Student: How does a small helical protein grip a surface where acidic side chains and lysines lie among tyrosines and exposed loops? The target is an HMA domain-containing protein from Flavobacteriaceae, and the binder is a 79-residue minibinder.

The target sequence is: MVKMADISIEGMACQEGCADAIQANLTKIKGVNAAEVKYESGKAKIEFNPSLVSSEEIQKTITDTKVKDYIYTIKDVTITSKK

The starting binder is: SEEEEYRRRLQSIARQILAAKDALQTGMMTSKKSMRQTIRRLNLLLRELNNSPRDSARARMLKRMIRIVIRMIRRRIAQ

Predicted structure:
């Protein structure tokens, strides 16, 4: 069963430097089928297989992403079933 | 508490302003489209501060900082 995570992120400075870096790290996770991070909305939308990866691991990947000394924090997380 | 939440929000806004300034000055914003996106985000923060019922010296300082950074970005768009 596939789930969708809609995550609000604070601390991104622009699309190219922050949002794209977070998106790249998310797409590398085994079990993440797709990830989109948009600076303008401050949101990430992630399609994932919960048998392979947890929402907590996804959140940690976001906050652990290293771009200079920027700090990324999770504001809100909503998980829904895609089916 | 409401006072603690307000202080945390101002701190978050300050970090966002400084991150935008840093991204501009270090060349991380590479396109005019991304510069305009950043201006829109900064304007949303400015609107939030303007619409807040609380009026503090720190909030006024943050409003000034936002306007300065927006002006810096606009100058970069104009080359």

Tutor: It has to offer partners to the polar groups it covers while fitting around the rings. The structures and binding effects we discuss are all computed, and experiments might show something different. Each round is compared with the template, meaning the best design so far.

Student: The binder's S31, in the loop between its first two helices, hydrogen bonds to the target's E16 through both backbone and side chain. What does S31M do?

Tutor: It is predicted to be neutral, so the template stays. Methionine keeps the backbone bond and rests against E16, perhaps offsetting the lost hydroxyl. The binder's S34 also loses its bond to E16, and its M28 leaves the target's C14 and V67.

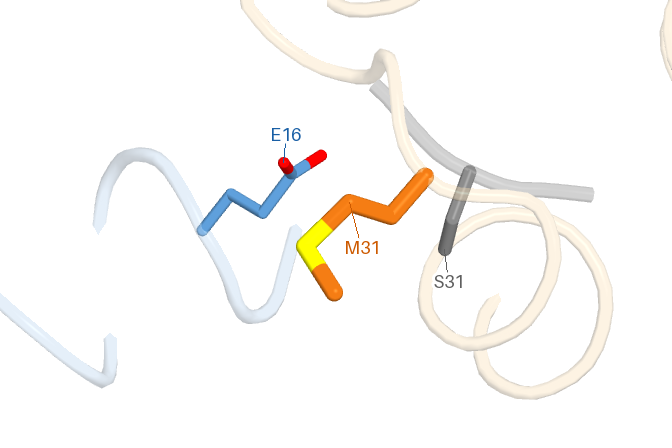
S31M beside the target's E16, with the old side chain in gray, the new one in orange and the target in blue. These views use one predicted model apiece and draw its polar contacts as dashes; the discussion ignores those that don't recur across predictions.

Student: The binder's S34, in helix 2, bonds to that same glutamate. What about S34Y?

Tutor: That variant is predicted to bind worse. Its placement is uncertain, so I can only suggest that tyrosine holds its hydroxyl too far out to replace serine's.

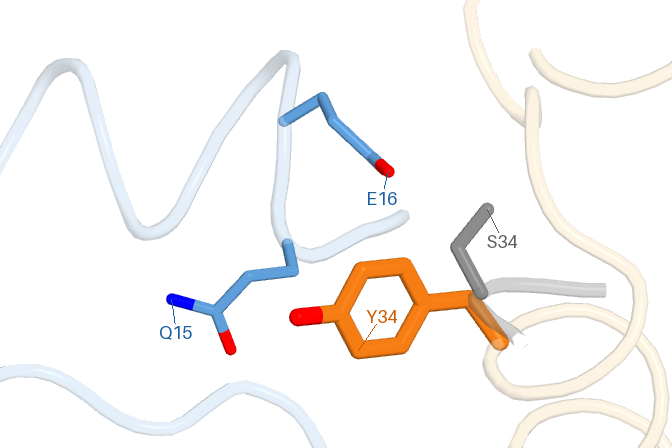
S34Y with the target's Q15 and E16.

Student: In binder helix 1, D22 forms a salt bridge with the target's K68, and both hydrogen bonds to and leans on its Y70. How does D22E fare?

Tutor: Predicted affinity decreases, and no reliable arrangement emerges. The charge is unchanged, so the extra methylene may spoil a geometry that serves both loop residues at once.

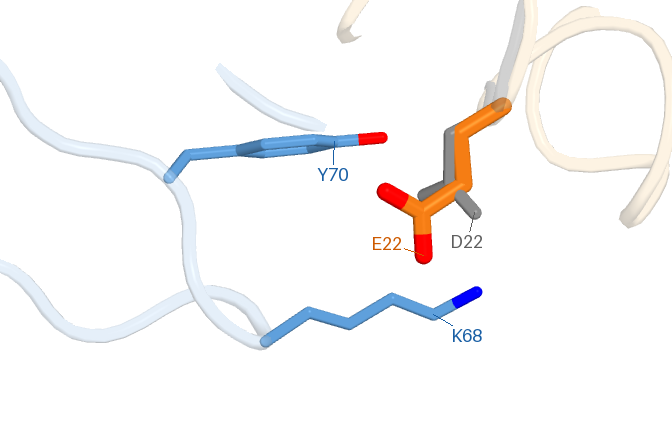
D22E with the target's K68 and Y70.

Student: Next door, the binder's A23 just grazes the target's A13, C14 and Y70. And A23W?

Tutor: It is computed to be unfavorable, with no trustworthy pose. Light contact need not mean spare room, and the indole is probably too large here.

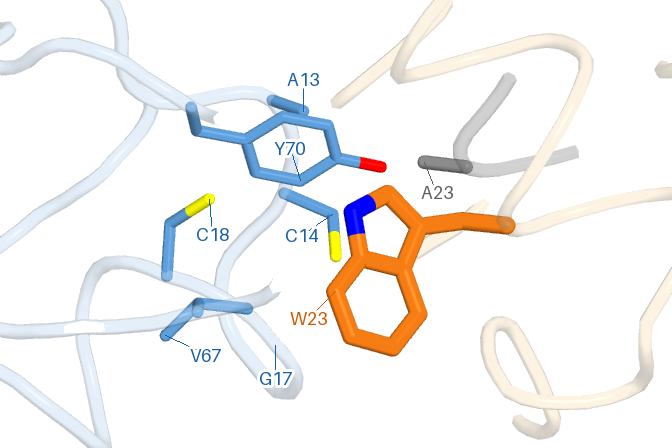
A23W among the target's A13, C14, G17, C18, V67 and Y70.

Student: The binder's Q16, also in helix 1, brushes the target's E10. What happens with Q16F?

Tutor: Predicted binding is about the same, and the template stands. The complex is too uncertain to say what the ring touches.

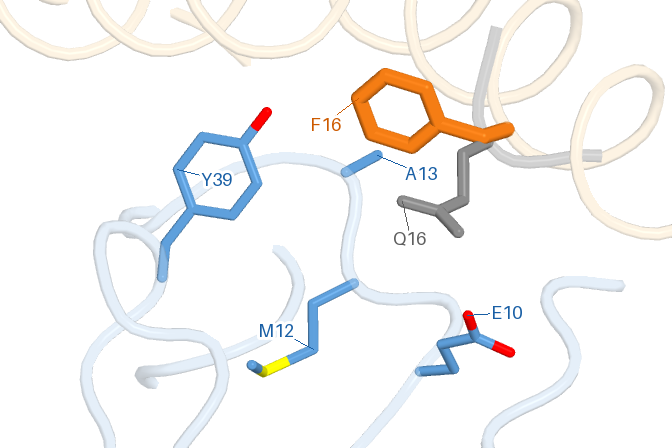
Q16F with the target's E10, M12, A13 and Y39.

Student: In binder helix 2, T38 sits against the target's Y39. What does T38W give?

Tutor: A design predicted to bind worse. Tryptophan could in principle stack with tyrosine, but no dependable pose supports that. Its bulk may keep the helix from approaching.

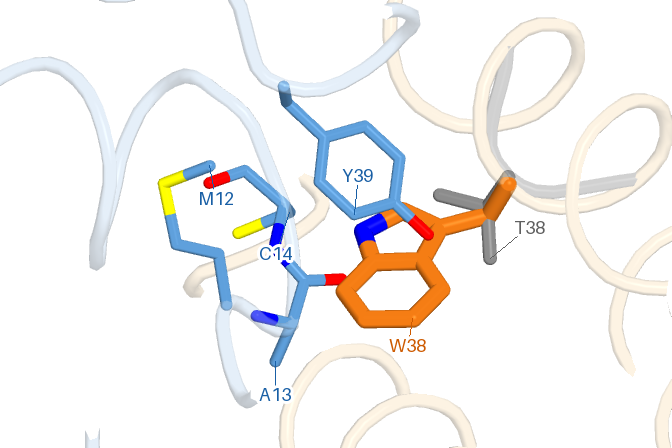
T38W, overlaid on the template's pose, with the target's M12, A13, C14 and Y39.

Student: A turn further on, the binder's R41 lies against the target's Y39 and E40. How about R41E?

Tutor: The mutation is predicted to be deleterious, and the binding mode is left in doubt. It removes arginine's long reach and guanidinium group, and plausibly adds repulsion from E40.

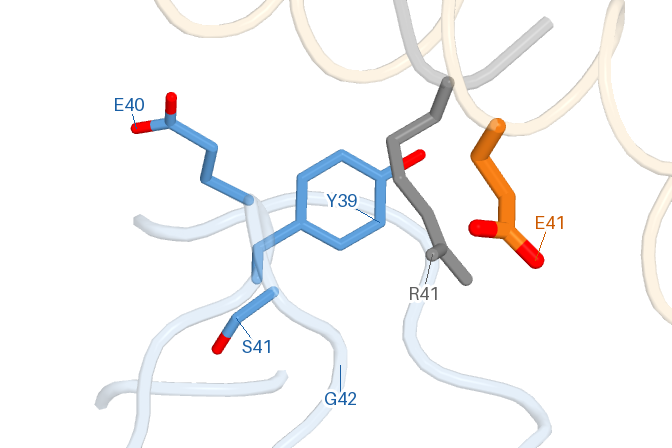
R41E with the target's Y39, E40, S41 and G42.

Student: In the binder's loop, T30 uses backbone and side chain to hydrogen bond with the target's E16. What about T30S?

Tutor: Predicted affinity is essentially unchanged, so threonine stays. Serine makes only faint contact with E16, which suggests that those bonds are individually dispensable.

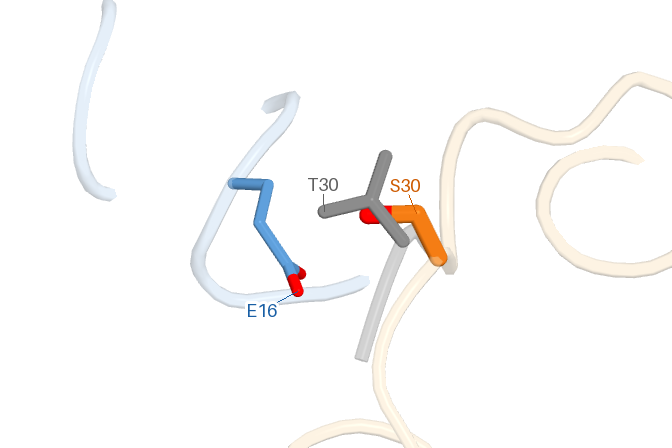
T30S beside the target's E16.

Student: The binder's S12, in helix 1, hydrogen bonds to E10 on a target strand. What follows from S12R?

Tutor: It is computed to be unfavorable, and the pose is unreliable. Arginine can pair with glutamate, but here it may overshoot E10 and approach the target's positive K75.

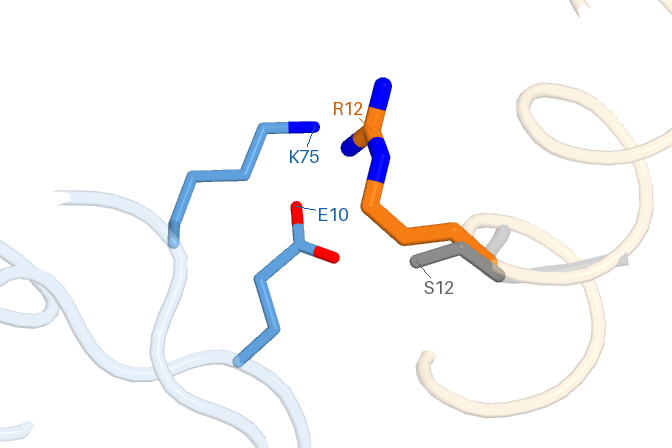
S12R, overlaid on the template's pose, with the target's E10 and K75.

Student: Back to the binder's T38, against the target's Y39. What does T38A do?

Tutor: Predicted affinity increases greatly, and this becomes the template. Alanine still touches Y39, although the binder's S31 loses its side-chain bond to the target's E16. Together with the tryptophan result, this suggests a tight space that suits a small residue. Alanine also generally favors helices more than branched threonine does.

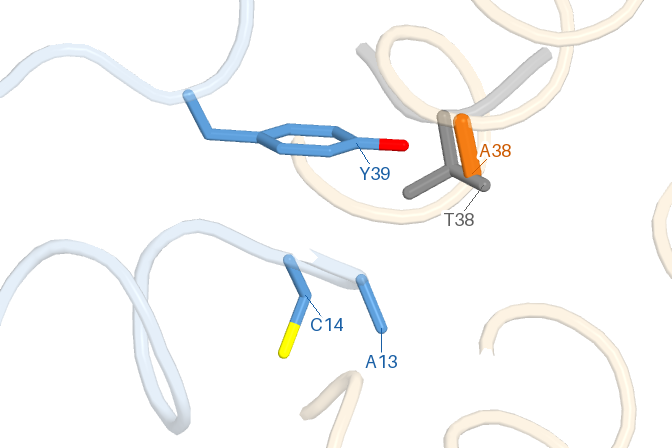
T38A with the target's A13, C14 and Y39.

Student: The binder's A14, in helix 1, has no consistent contact with the target. And A14G?

Tutor: It is predicted to be neutral and is not adopted. Glycine makes no lasting contact either, so the methyl group seems to matter little to the interface.

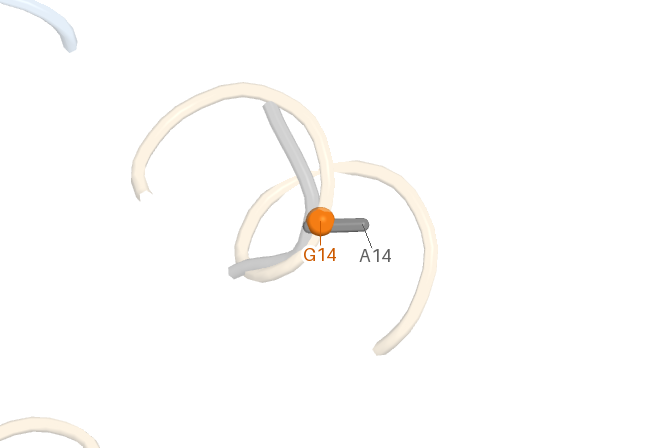
A14G, with no target residue near enough to draw.

Student: Late in binder helix 1, T26 only skims the target's K68. How does T26S compare?

Tutor: It is predicted to bind better, so the template now carries T38A+T26S. Serine skims K68 just as lightly, and the contacts do not explain the gain.

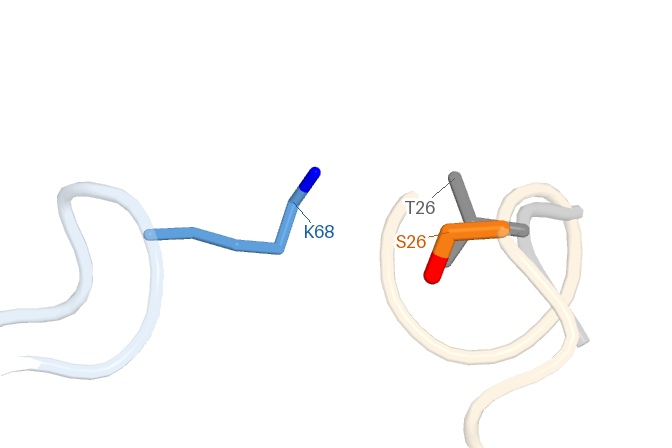
T26S beside the target's K68.

Student: The binder's L44, in helix 2, makes no regular contact with the target. What about L44M?

Tutor: Predicted affinity decreases. Methionine does not engage the target either, but a hydrogen bond between the binder's Q37 and the target's E40 disappears. The effect may be indirect, through how helix 2 sits within the binder.

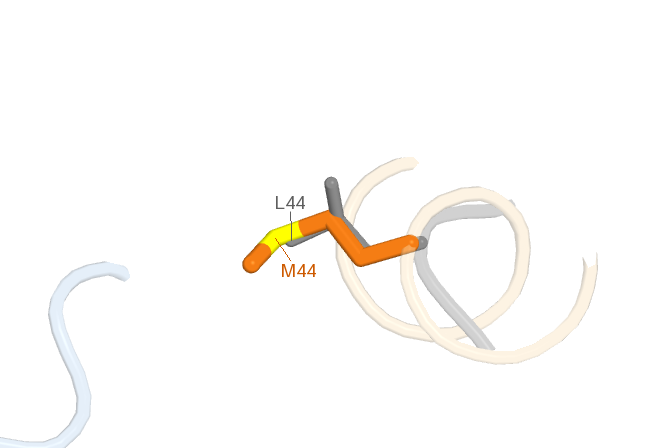
L44M, with no target residue within drawing range.

Student: In this template, the binder's Q16 lightly touches the target's E10 and G11. What does Q16N do?

Tutor: It is predicted to be deleterious, even though asparagine hydrogen bonds to the backbone of G11. Perhaps the shorter side chain reaches it only at some cost to the surrounding fit.

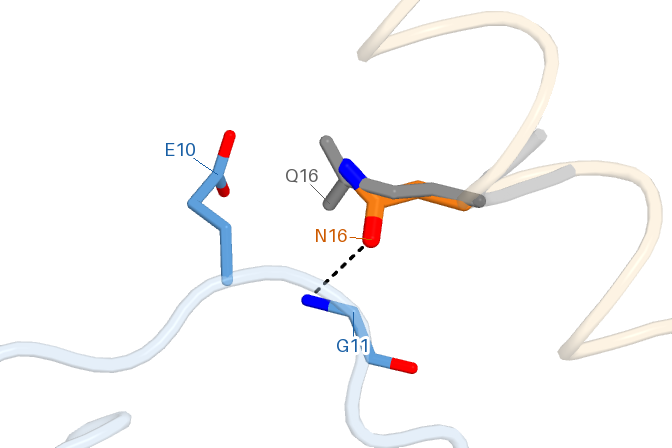
Q16N with the target's E10 and G11.

Student: And Q16E, replacing that same glutamine near the target's E10 and G11?

Tutor: It is computed to be favorable and joins T38A+T26S in the template. Glutamate bonds to the G11 backbone and also nestles against that residue. The binder's R8 gains a salt bridge to the target's E10, its S12 settles against E10, and its A19 against the target's A13, while its Q37 loses hold of the target's E40. Asparagine bonds to G11 too, so that bond alone is not the explanation. Glutamate's length and charge together may seat helix 1 better.

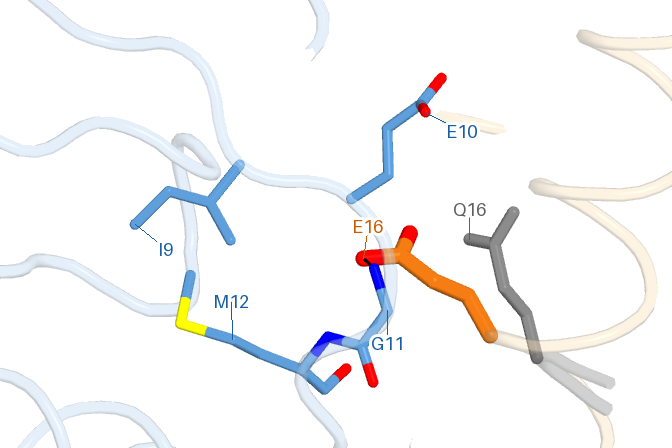
Q16E with the target's I9, E10, G11 and M12.

Student: The binder's R41 now lies against the target's Y39 and E40 and hydrogen bonds to the backbone of its E40 and S41. What about R41Q?

Tutor: It is predicted to bind far worse. Glutamine keeps only the Y39 contact. The binder's R8 and S12 each lose a contact with the target's E10, while its A19 and D22 gain contacts with the target's Y70 and K68, respectively. Since an uncharged replacement also costs predicted affinity, repulsion is probably not the whole story for R41E. Arginine's reach and hydrogen bond donors appear to anchor this side.

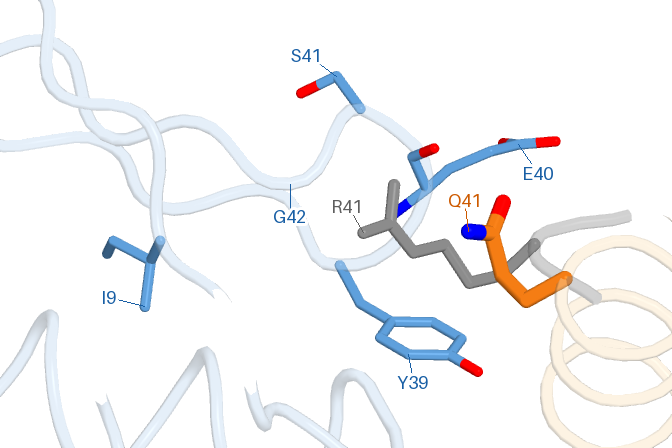
R41Q with the target's I9, Y39, E40, S41 and G42.

Student: In binder helix 1, A19 fits against the target's A13 and Y70. How does A19G fare?

Tutor: Predicted binding hardly moves, so alanine stays. Glycine touches both only faintly. The binder's D22 and A23 each lose a contact with Y70, and its T30 loses a backbone bond to the target's E16. Meanwhile A23 meets the target's C14, which may partly compensate.

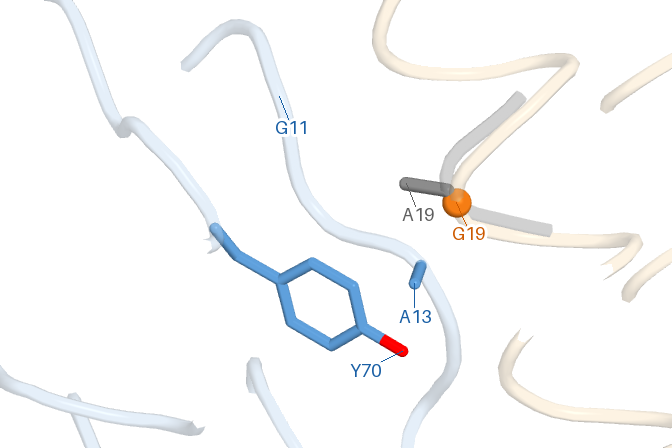
A19G with the target's G11, A13 and Y70.

Student: In binder helix 2, R40 rests against the target's E40 and forms a salt bridge with it. What does R40Y do?

Tutor: It is computed to be unfavorable. Tyrosine still touches E40, but the salt bridge is gone, as is the bond from the binder's R41 to the E40 backbone. Nonpolar contact apparently cannot replace the charge pairing.

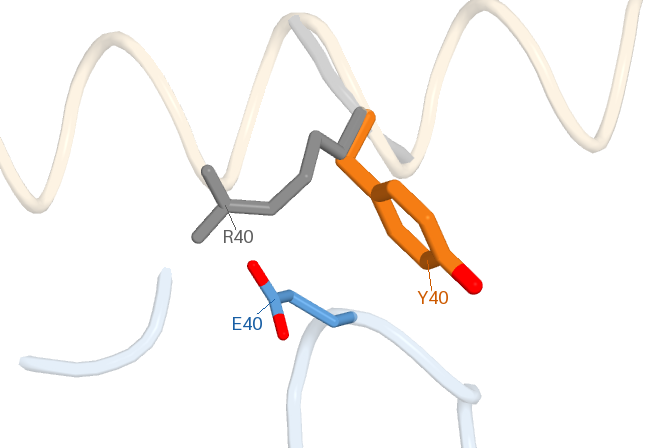
R40Y beside the target's E40.

Student: Which design comes out best overall?

Tutor: The one carrying Q16E+T26S+T38A. It is predicted to bind far better than the starting binder, and its interface is modelled with confidence.

Its sequence is: SEEEEYRRRLQSIAREILAAKDALQSGMMTSKKSMRQAIRRLNLLLRELNNSPRDSARARMLKRMIRIVIRMIRRRIAQ

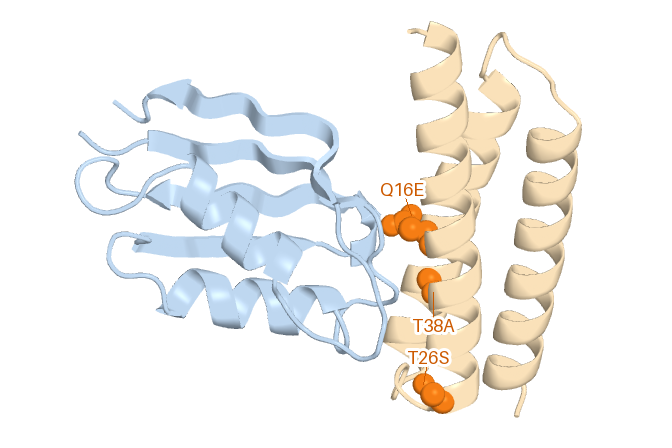
The whole final complex, with the target in pale blue, the binder in pale orange and the side chains that differ from the start as orange spheres.

Student: So what does this target want from a binder?

Tutor: Around the target's Y39 and E40, the predictions favor a small alanine at binder position 38 and arginines at 40 and 41, one for the salt bridge and one to reach the target's backbone. Near the target's E10 and G11, they favor serine at binder position 12 and glutamate at 16. The binder's R8 and R9 also pair with E10, though neither is tested by mutation.

By the target's K68 and Y70, they favor a short aspartate at binder position 22, alanine at 23 and serine at 26. The binder's M28 and M29, also untested, supply nonpolar contact around the target's C14. The binder's T30 and S34 hydrogen bond to the target's E16, with serine preferred over tyrosine at 34. Binder positions 14, 19, 30 and 31 tolerate the substitutions tried.

The predictions argue against large side chains at binder positions 12, 23, 34 and 38, and against giving up either arginine beside the target's E40. They also disfavor lengthening the acid at 22, asparagine at 16 and methionine at 44. Overall, they favor compact residues where the helices come close to the target, and longer charged ones where a polar partner is within reach.